The target was a BRCT domain-containing protein from Lactobacillus.

Target sequence: MRRKDILKNLSFCITGKTFEKTQAEMAEVVISYGGKVRQNVSPNTDYLIRGIQVAKNIKGGLSESEKRAIRYEVPVMKYEELLDEIKNDKGKRLRELAKMRRKSNI

Starting nanobody (VHH), numbered sequentially along the chain: EVQLVESGGGLVQAGGSLRLSCVASGISIFKSMMAWYRQPPGNERDWVATIYRRRTLNADSVKGRFTVSRDNAKNTLYLQMNSLEPEDTATYYCWDYQRPIWGQGTLVTVSS

In silico complex, binder last:
């Protein structure tokens, strides 16, 4: 499986950052595997990727992206979990779950 | 404050059956993508099955033997495990993709 096929046809949004990567750097990784990154969570978003650090000015509550993910029933995962799915499974489970979710919305 | 509590684990002989339960509070399991995972002793967690709305997806290793289901009135997720094998021995976890959050786990031991 080619690198750009792993996340092909999957749509992502990103919230927060990690100790090592900004949102833009995480988006570059997603795009390098063939995924699409959008600015806002919508019903068509397949996954919201969450960093482990939240800006200090957020009072420990949910970001706007996280609130939208709850509202639109979009699964959320940590950035490190995304990397694990890519490395261990070549994204197969991610593609299968996204397909299942899209079919459930019909 | 979302909480997931698994139960129903125990000791069972090979070829036997067991049903696990996961009671959720603070979320609607119907509107959440929910899963079962298991962690065999000394190994990493493995995905078992996922349910979202009316659709399910099972790992190949348990296909035909395990069935995930739910009772929306009780806000409870189930895992029916049939034809158990010693290799099914693990701590079983309930998982909510939207938080995300794990339950505490329930131990299943399958003896030969």
């Amino acid at each position: 499986m080619r690198r750009k096929d792993i996340l092909k046809n999957l749509s992502f949004c990103i919230t927060g950052k990690t100790f090592e990567k900004t949102q833009a750097e995480m988006a570059e990784v997603v795009i390098s595997y063939g995924g699409k990154v959008r600015q806002n969570v919508s019903p068509n978003t397949d996954y919201l990727i969450r960093g482990i650090q939240v800006a200090k000015n957020i009072k420990g509550g949910l970001s706007e992206s996280e609130k939208r993910a709850i509202r639109y029933e979009v699964p959320v995962m940590k950035y490190e979990e995304l990397l694990d799915e890519i490395k261990n499974d070549k994204g197969k489970r991610l593609r299968e779950l996204a397909k299942m979710r899209r079919k459930s919305n019909i | 404050e979302v909480q997931l509590v698994e139960s129903g684990g125990g000791l069972v002989q090979a070829g036997g059956s067991l049903r696990l339960s996961c009671v959720a509070s603070g979320i609607s399991i119907f509107k959440s993508m929910m899963a079962w995972y298991r962690q065999p002793p000394g190994n990493e967690r493995d995905w078992v099955a996922t349910i979202y709305r009316r659709r399910t997806l099972n790992a190949d290793s348990v296909k035909g033997r395990f069935t995930v289901s739910r009772d929306n009135a009780k806000n409870t997720l189930y895992l029916q495990m049939n034809s158990l094998e010693p290799e099914d021995t693990a701590t079983y976890y309930c998982w909510d993709y939207q938080r995300p959050i794990w339950g505490q786990g329930t131990l299943v031991t399958v003896s030969s």

Every structure described here, and every gain, loss or tie in binding, was computed rather than measured.

The Arg55Gly variant was predicted to underperform the starting design by a wide margin. In CDR2, Arg55 had lain against target Met100, Lys103 and Ser104. Glycine has no side chain to cover that surface and also loosens the backbone, either of which may have mattered. The variant could not be placed reliably on the target, and the starting design remained the parent.

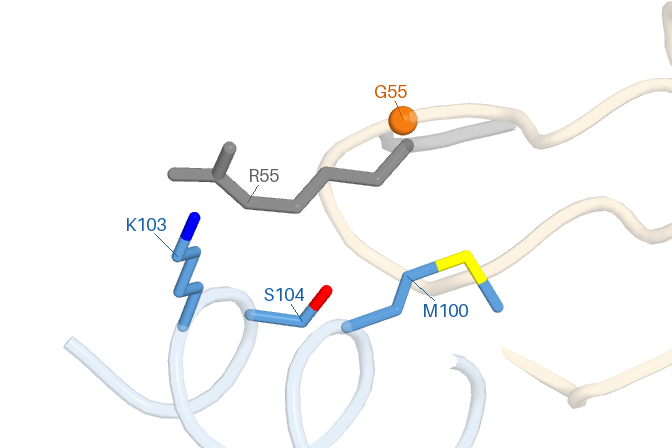
Arg55Gly, laid onto the earlier design's pose near target Met100, Lys103 and Ser104, with the old side chain gray, the new one orange and target residues blue. Each close-up shows one of several predicted models, with close polar atoms joined by dashes; a bond that most other predictions lack is treated as absent in the text.

Predicted affinity following Tyr52Leu decreased relative to the parent. This CDR2 tyrosine had hydrogen-bonded to target Glu73 and rested against Arg101 and Ser104. Leucine offers neither a ring nor a polar group, a plausible cause, although no dependable pose emerged to confirm it.

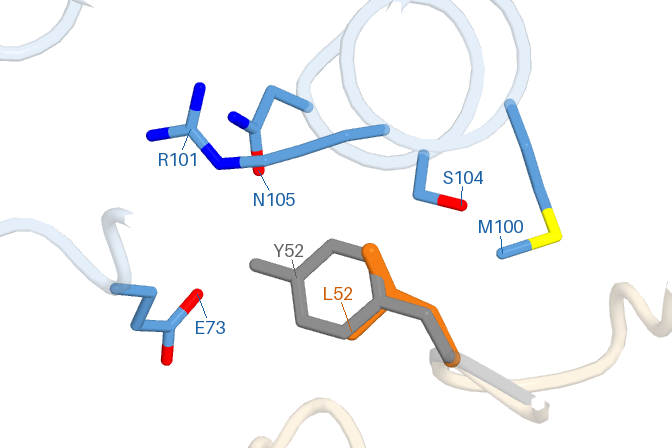
Tyr52Leu with target Glu73, Met100, Arg101, Ser104 and Asn105.

The Leu57Ala variant probably bound about as well as the parent. Leu57, also in CDR2, had leaned on target Glu96, whereas alanine only grazed target Leu97 and Met100. The leucine's packing therefore seemed to contribute little. With no gain, the change was not kept.

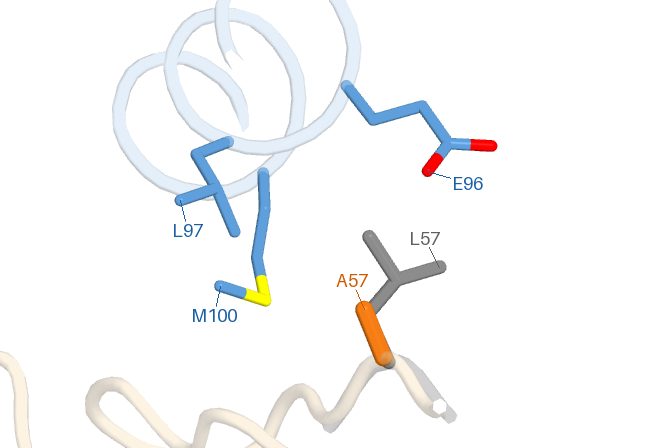
Leu57Ala with target Glu96, Leu97 and Met100.

Given Gln98Gly, the expected binding was greatly diminished. Gln98 in CDR3 had packed against target Glu73, and the glycine variant had no well-defined position on the target. The loop may have needed a side chain here for contact, for holding its shape, or for both.

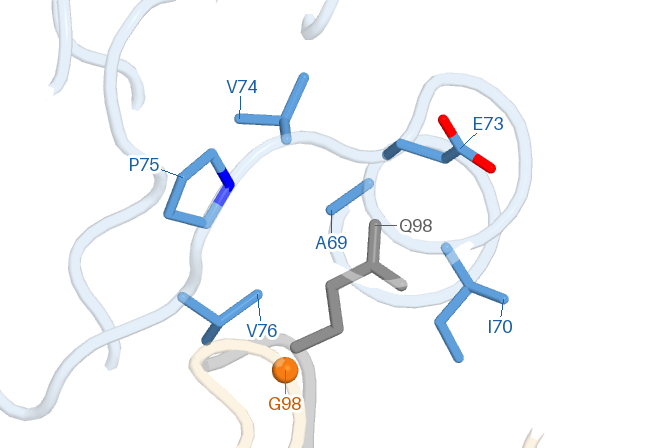
Gln98Gly with target Ala69, Ile70 and Glu73 through Val76.

For Tyr97Glu, modelled binding was much higher. The CDR3 tyrosine had touched target Pro75 and Leu97 while its backbone hydrogen-bonded to that of target Val76. Glutamate gave up the leucine contact, preserved the others and formed a salt bridge with target Arg93. Binder Arg99 also settled against target Ile70. Pairing with a nearby positive charge appeared to be worth more than the ring's packing, and this variant became the parent.

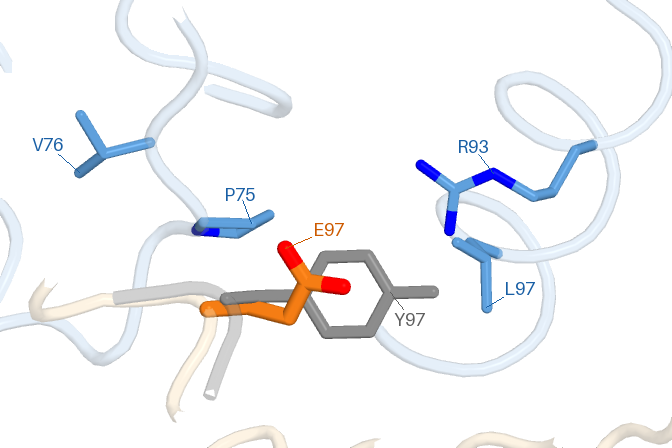
Tyr97Glu with target Pro75, Val76, Arg93 and Leu97.

Glu97Asp+Pro100Gln sharply lowered predicted affinity and left the binding geometry uncertain. Aspartate keeps the charge but is one methylene shorter, so it may have fallen short of target Arg93. Binder Pro100 had only brushed target Arg50, yet its ring could have been stiffening CDR3. The two effects could not be separated.

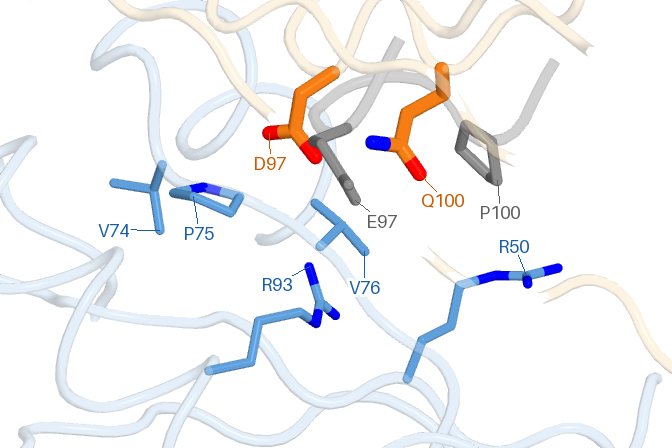
Glu97Asp+Pro100Gln with target Arg50, Val74, Pro75, Val76 and Arg93.

The Arg55Phe variant fell behind the parent in predicted binding. Phenylalanine covered target Met100 and Lys103, as arginine had, and reached Ser104 too. However, binder Tyr52 lost the hydrogen bond it had made to target Asn105 in the parent. Extra nonpolar contact apparently did not compensate for disturbing a polar neighbor.

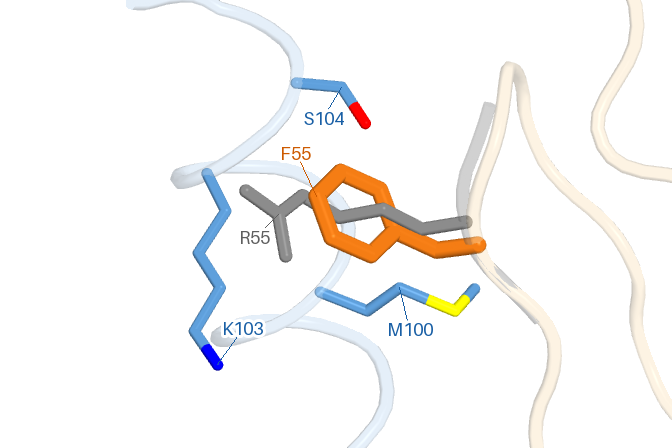
Arg55Phe with target Met100, Lys103 and Ser104.

Computed affinity after Thr50Met dropped steeply. The small threonine in CDR2 had sat against target Leu97. Methionine might seem a natural partner for leucine, but the variant yielded no trustworthy pose, perhaps because there was too little room for the longer side chain.

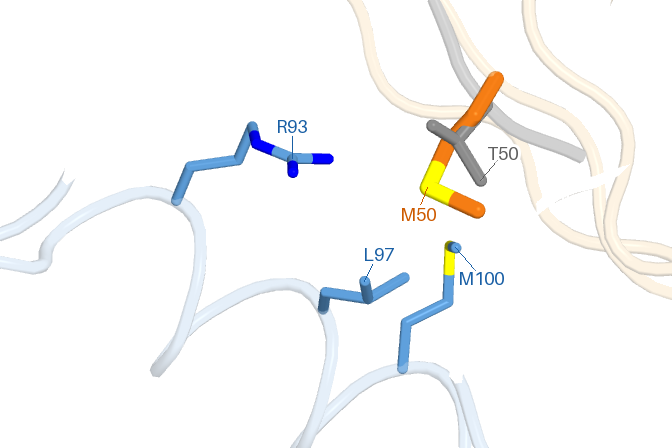
Thr50Met with target Arg93, Leu97 and Met100.

The Tyr52Phe+Arg55Leu variant probably bound far worse than the parent. Packing was preserved, with Phe52 against target Glu73, Arg101 and Ser104, and Leu55 against target Met100 and Lys103. Without the hydroxyl, though, position 52 no longer hydrogen-bonded to target Glu73 or Asn105. A new bond from binder Gln98 to the backbone of target Glu73 did not rescue the variant. The result suggested that this patch needed polar partners, although the leucine may have shared the blame.

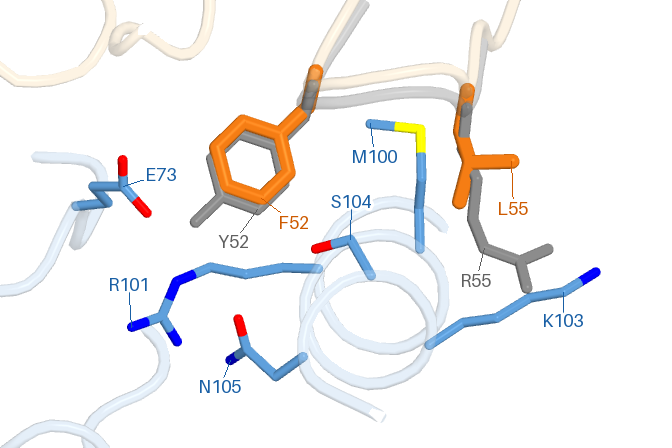
Tyr52Phe+Arg55Leu with target Glu73, Met100, Arg101 and Lys103 through Asn105.

With Tyr52His+Arg55Asn, binding was expected to improve. Histidine retained the hydrogen bond to target Glu73 and used its backbone to bond to target Ser104, while giving up the tyrosine's contacts with target Arg101 and Asn105. Asparagine left target Lys103, stayed against Met100 and also hydrogen-bonded to Ser104.

Compact polar side chains seemed to suit this site, and removing an arginine from beside a target lysine may have eased repulsion. Neither change was tested alone, and both passed into the new parent.

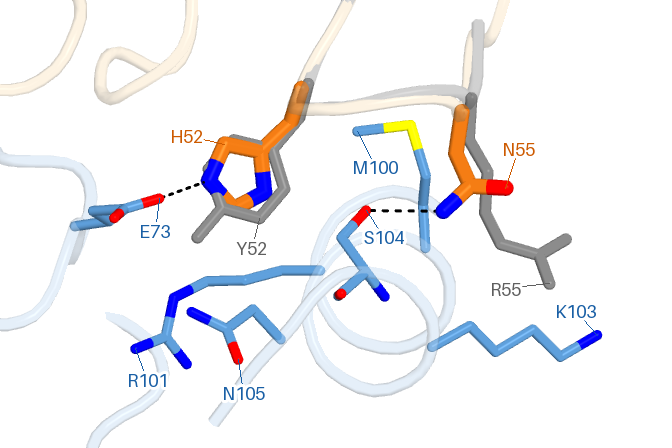
Tyr52His+Arg55Asn with target Glu73, Met100, Arg101 and Lys103 through Asn105.

For Gln98Ile, predicted binding was higher. Isoleucine touched the same target residues that glutamine had in the parent, Ile70 and Glu73, but its branched hydrocarbon was presumably a better match for the target's isoleucine. Nearby packing shifted as well. Binder Met33 gained contact with target Leu97 and binder Pro100 with target Val76, while binder Glu97 left target Pro75 and binder Arg99 left target Ile70. Ile98 was carried forward.

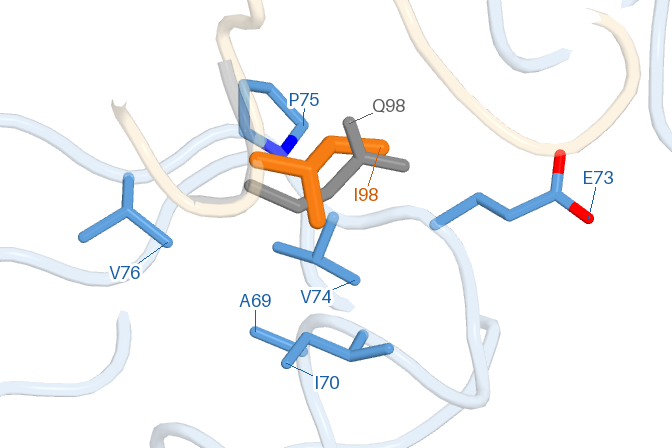
Gln98Ile with target Ala69, Ile70 and Glu73 through Val76.

Ile98Tyr cut the modelled affinity severely. A large ring with a hydroxyl replaced the compact side chain that had fitted against target Ile70 and Glu73. No reliable complex was obtained, so poor accommodation of the ring was only a likely explanation.

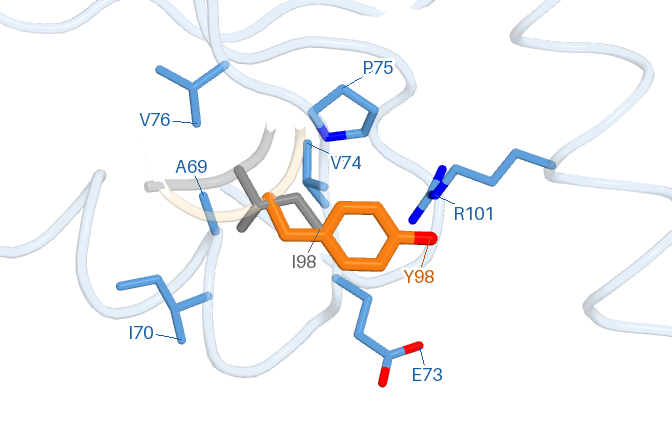
Ile98Tyr with target Ala69, Ile70, Glu73 through Val76, and Arg101.

The Leu57Tyr+Glu97Ile variant was predicted to bind far less well than the parent, and its placement was unresolved. Isoleucine could not replace the salt bridge from Glu97 to target Arg93, which was the more obvious cost. Tyrosine also added bulk where Leu57 had met target Glu96 and Leu97, and the earlier tolerance of alanine did not mean that a larger residue would fit.

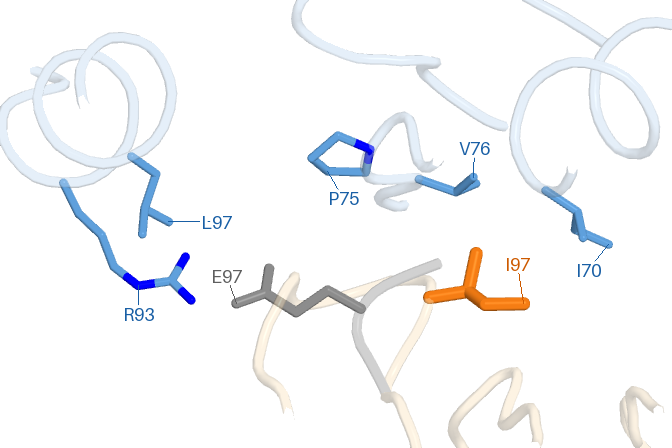
Glu97Ile with target Ile70, Pro75, Val76, Arg93 and Leu97.

Following Met33Thr, estimated affinity decreased greatly. Met33 in CDR1 had spanned target Pro75, Leu97 and Arg101, whereas threonine scarcely reached the arginine. The losses spread beyond that position. Binder His52 came against target Arg101 but lost hydrogen bonds to Glu73 and Ser104, and binder Glu97 lost its salt bridge to target Arg93. A large side chain at 33 thus appeared to support the polar contacts of both other loops.

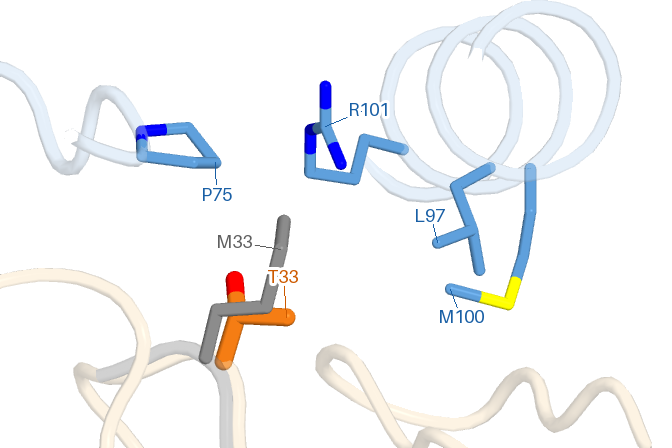
Met33Thr with target Pro75, Leu97, Met100 and Arg101.

The Asn55Gly+Ile98Val variant probably bound much worse. Valine still touched target Ile70 and Glu73, but glycine lost the hydrogen bond to target Ser104 and made only glancing contact with Met100. Binder His52 exchanged its hydrogen bonds to target Glu73 and Ser104 for packing against Met100 and Arg101. The visible damage centered on CDR2, although a cost from the smaller valine could not be excluded.

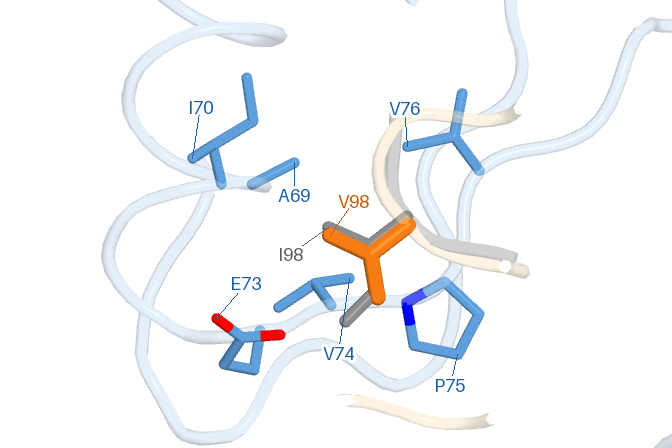
Ile98Val with target Ala69, Ile70 and Glu73 through Val76.

Given Ile29Leu+Ile98Phe, expected binding was much weaker. Position 29 in CDR1 had no consistent contact with the target before or after. Phe98 stayed beside target Glu73 but lay against Val74 and Pro75 instead of Ile70, which binder Arg99 now touched. Together with the tyrosine result, this suggested that a ring at 98 was a poor substitute for isoleucine, though an indirect effect of Leu29 remained possible.

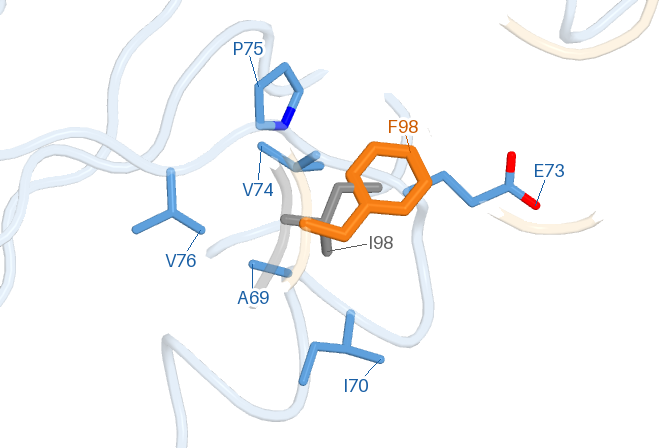
Ile98Phe with target Ala69, Ile70 and Glu73 through Val76.

For Glu97Tyr+Ile98Phe, computed binding was far lower. The restored tyrosine kept the backbone bond to target Val76 and regained packing on target Pro75 and Leu97, but the salt bridge to Arg93 was gone. Phe98 again traded target Ile70 for Val74 and Pro75. Touching more of the target seemingly mattered less than meeting particular residues with the appropriate chemistry.

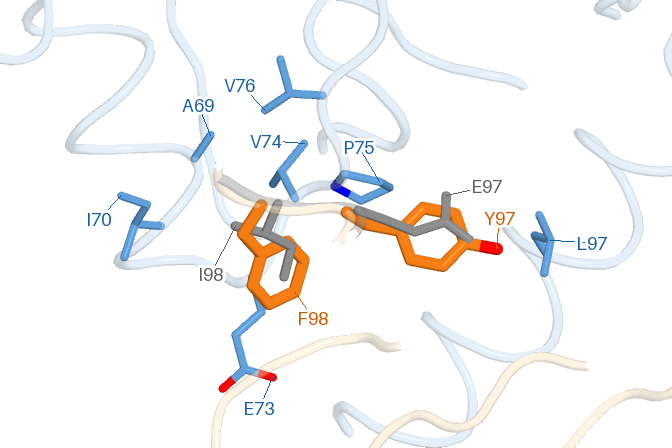
Glu97Tyr+Ile98Phe with target Ala69, Ile70, Glu73 through Val76, and Leu97.

Ile51Phe+Asn55Gly lowered predicted affinity. Ile51 in CDR2 had only skimmed target Met100, and phenylalanine found no lasting contact. Gly55 again lacked the bond to target Ser104, and binder His52 again lost its bonds to target Glu73 and Ser104 while moving against Met100. Binder Arg54 picked up contact with target Arg101 and a hydrogen bond to the backbone of Lys103, which was not enough. The same disruption in both Asn55Gly variants suggested that asparagine helped hold His52 in place.

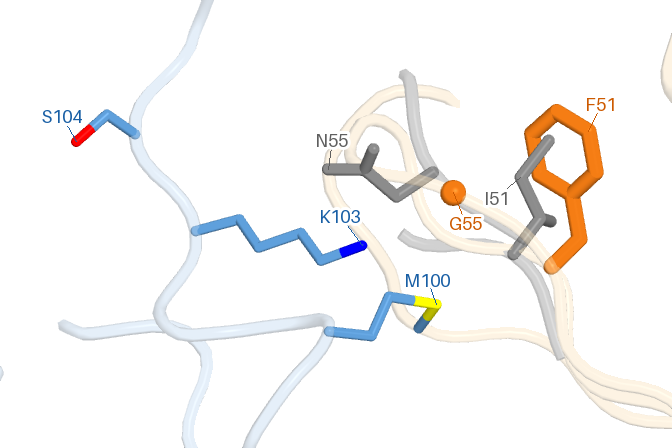
Ile51Phe+Asn55Gly with target Met100, Lys103 and Ser104.

The Met33Phe+Pro100Arg variant was predicted to outperform the parent. Phenylalanine kept the methionine's contacts with target Pro75 and Arg101 and exchanged Leu97 for Met100, consistent with a need for nonpolar bulk. In CDR3, where proline had rested on target Arg50 and Val76, arginine packed against target Val76 and Lys78, hydrogen-bonded to the Val76 backbone and formed a salt bridge with target Glu81. It also came close to the positive charges of target Arg50 and Lys78, a possible penalty.

Elsewhere, binder Lys31, Ile98 and Arg99 gained contacts with target Glu73, Ala69 and Ile70, respectively, while binder His52 lost its packing and backbone bond with target Ser104. The gain could not be assigned to either change alone, and both were kept.

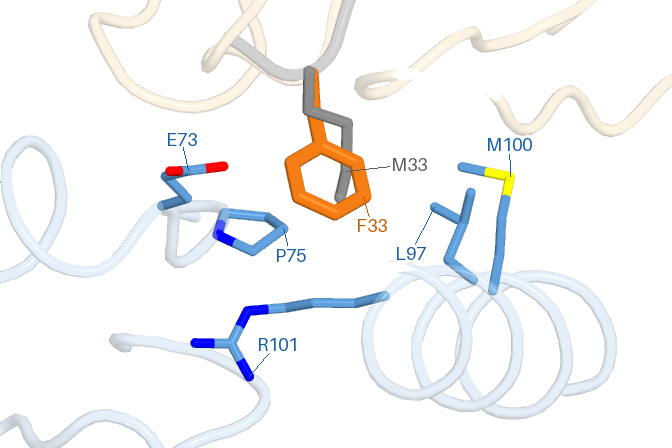
Met33Phe with target Glu73, Pro75, Leu97, Met100 and Arg101.

That variant was the best overall, with a confidently modelled interface and predicted binding far better than that of the starting design. It carried Met33Phe+Tyr52His+Arg55Asn+Tyr97Glu+Gln98Ile+Pro100Arg.

Final sequence: EVQLVESGGGLVQAGGSLRLSCVASGISIFKSFMAWYRQPPGNERDWVATIHRRNTLNADSVKGRFTVSRDNAKNTLYLQMNSLEPEDTATYYCWDEIRRIWGQGTLVTVSS

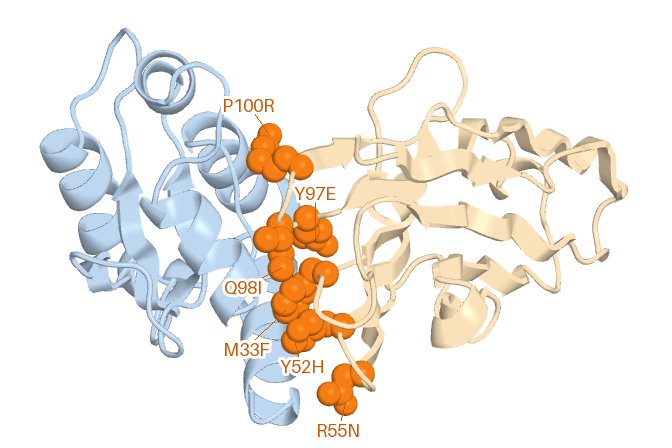
The whole final complex, with the target pale blue, the binder pale orange and the side chains that differ from the start as orange spheres.

For this target, the predictions favored well-fitted nonpolar side chains alongside specific polar pairs. In CDR3, the clearest preference was for glutamate at 97, reaching target Arg93 while its backbone paired with target Val76. Position 98 did best with isoleucine against target Ile70 and Glu73. Arginine at 100, reaching target Glu81, was favored together with phenylalanine at 33 in CDR1, where a large hydrophobic side chain covered target Pro75 and Arg101.

In CDR2, the predictions favored a hydrogen-bond donor at 52 for target Glu73, best supplied by histidine in combination with Asn55, which bonded to target Ser104. The small Thr50 suited its place against target Leu97, while position 57 tolerated trimming. The final model also held salt bridges from binder Arg53 to target Glu73 and from framework Asp60 to target Lys92, as well as framework Trp47 against target Arg93, but these positions were never varied.

The predictions argued against glycine at 55 or 98, purely nonpolar residues at 52 or 55, an aromatic ring at 98, a longer side chain at 50 and a small one at 33. Variants that replaced Glu97 also all fared poorly, although each carried a second change. Added packing was generally not favored when it came at the cost of the hydrogen bond to target Glu73 or the salt bridge to target Arg93.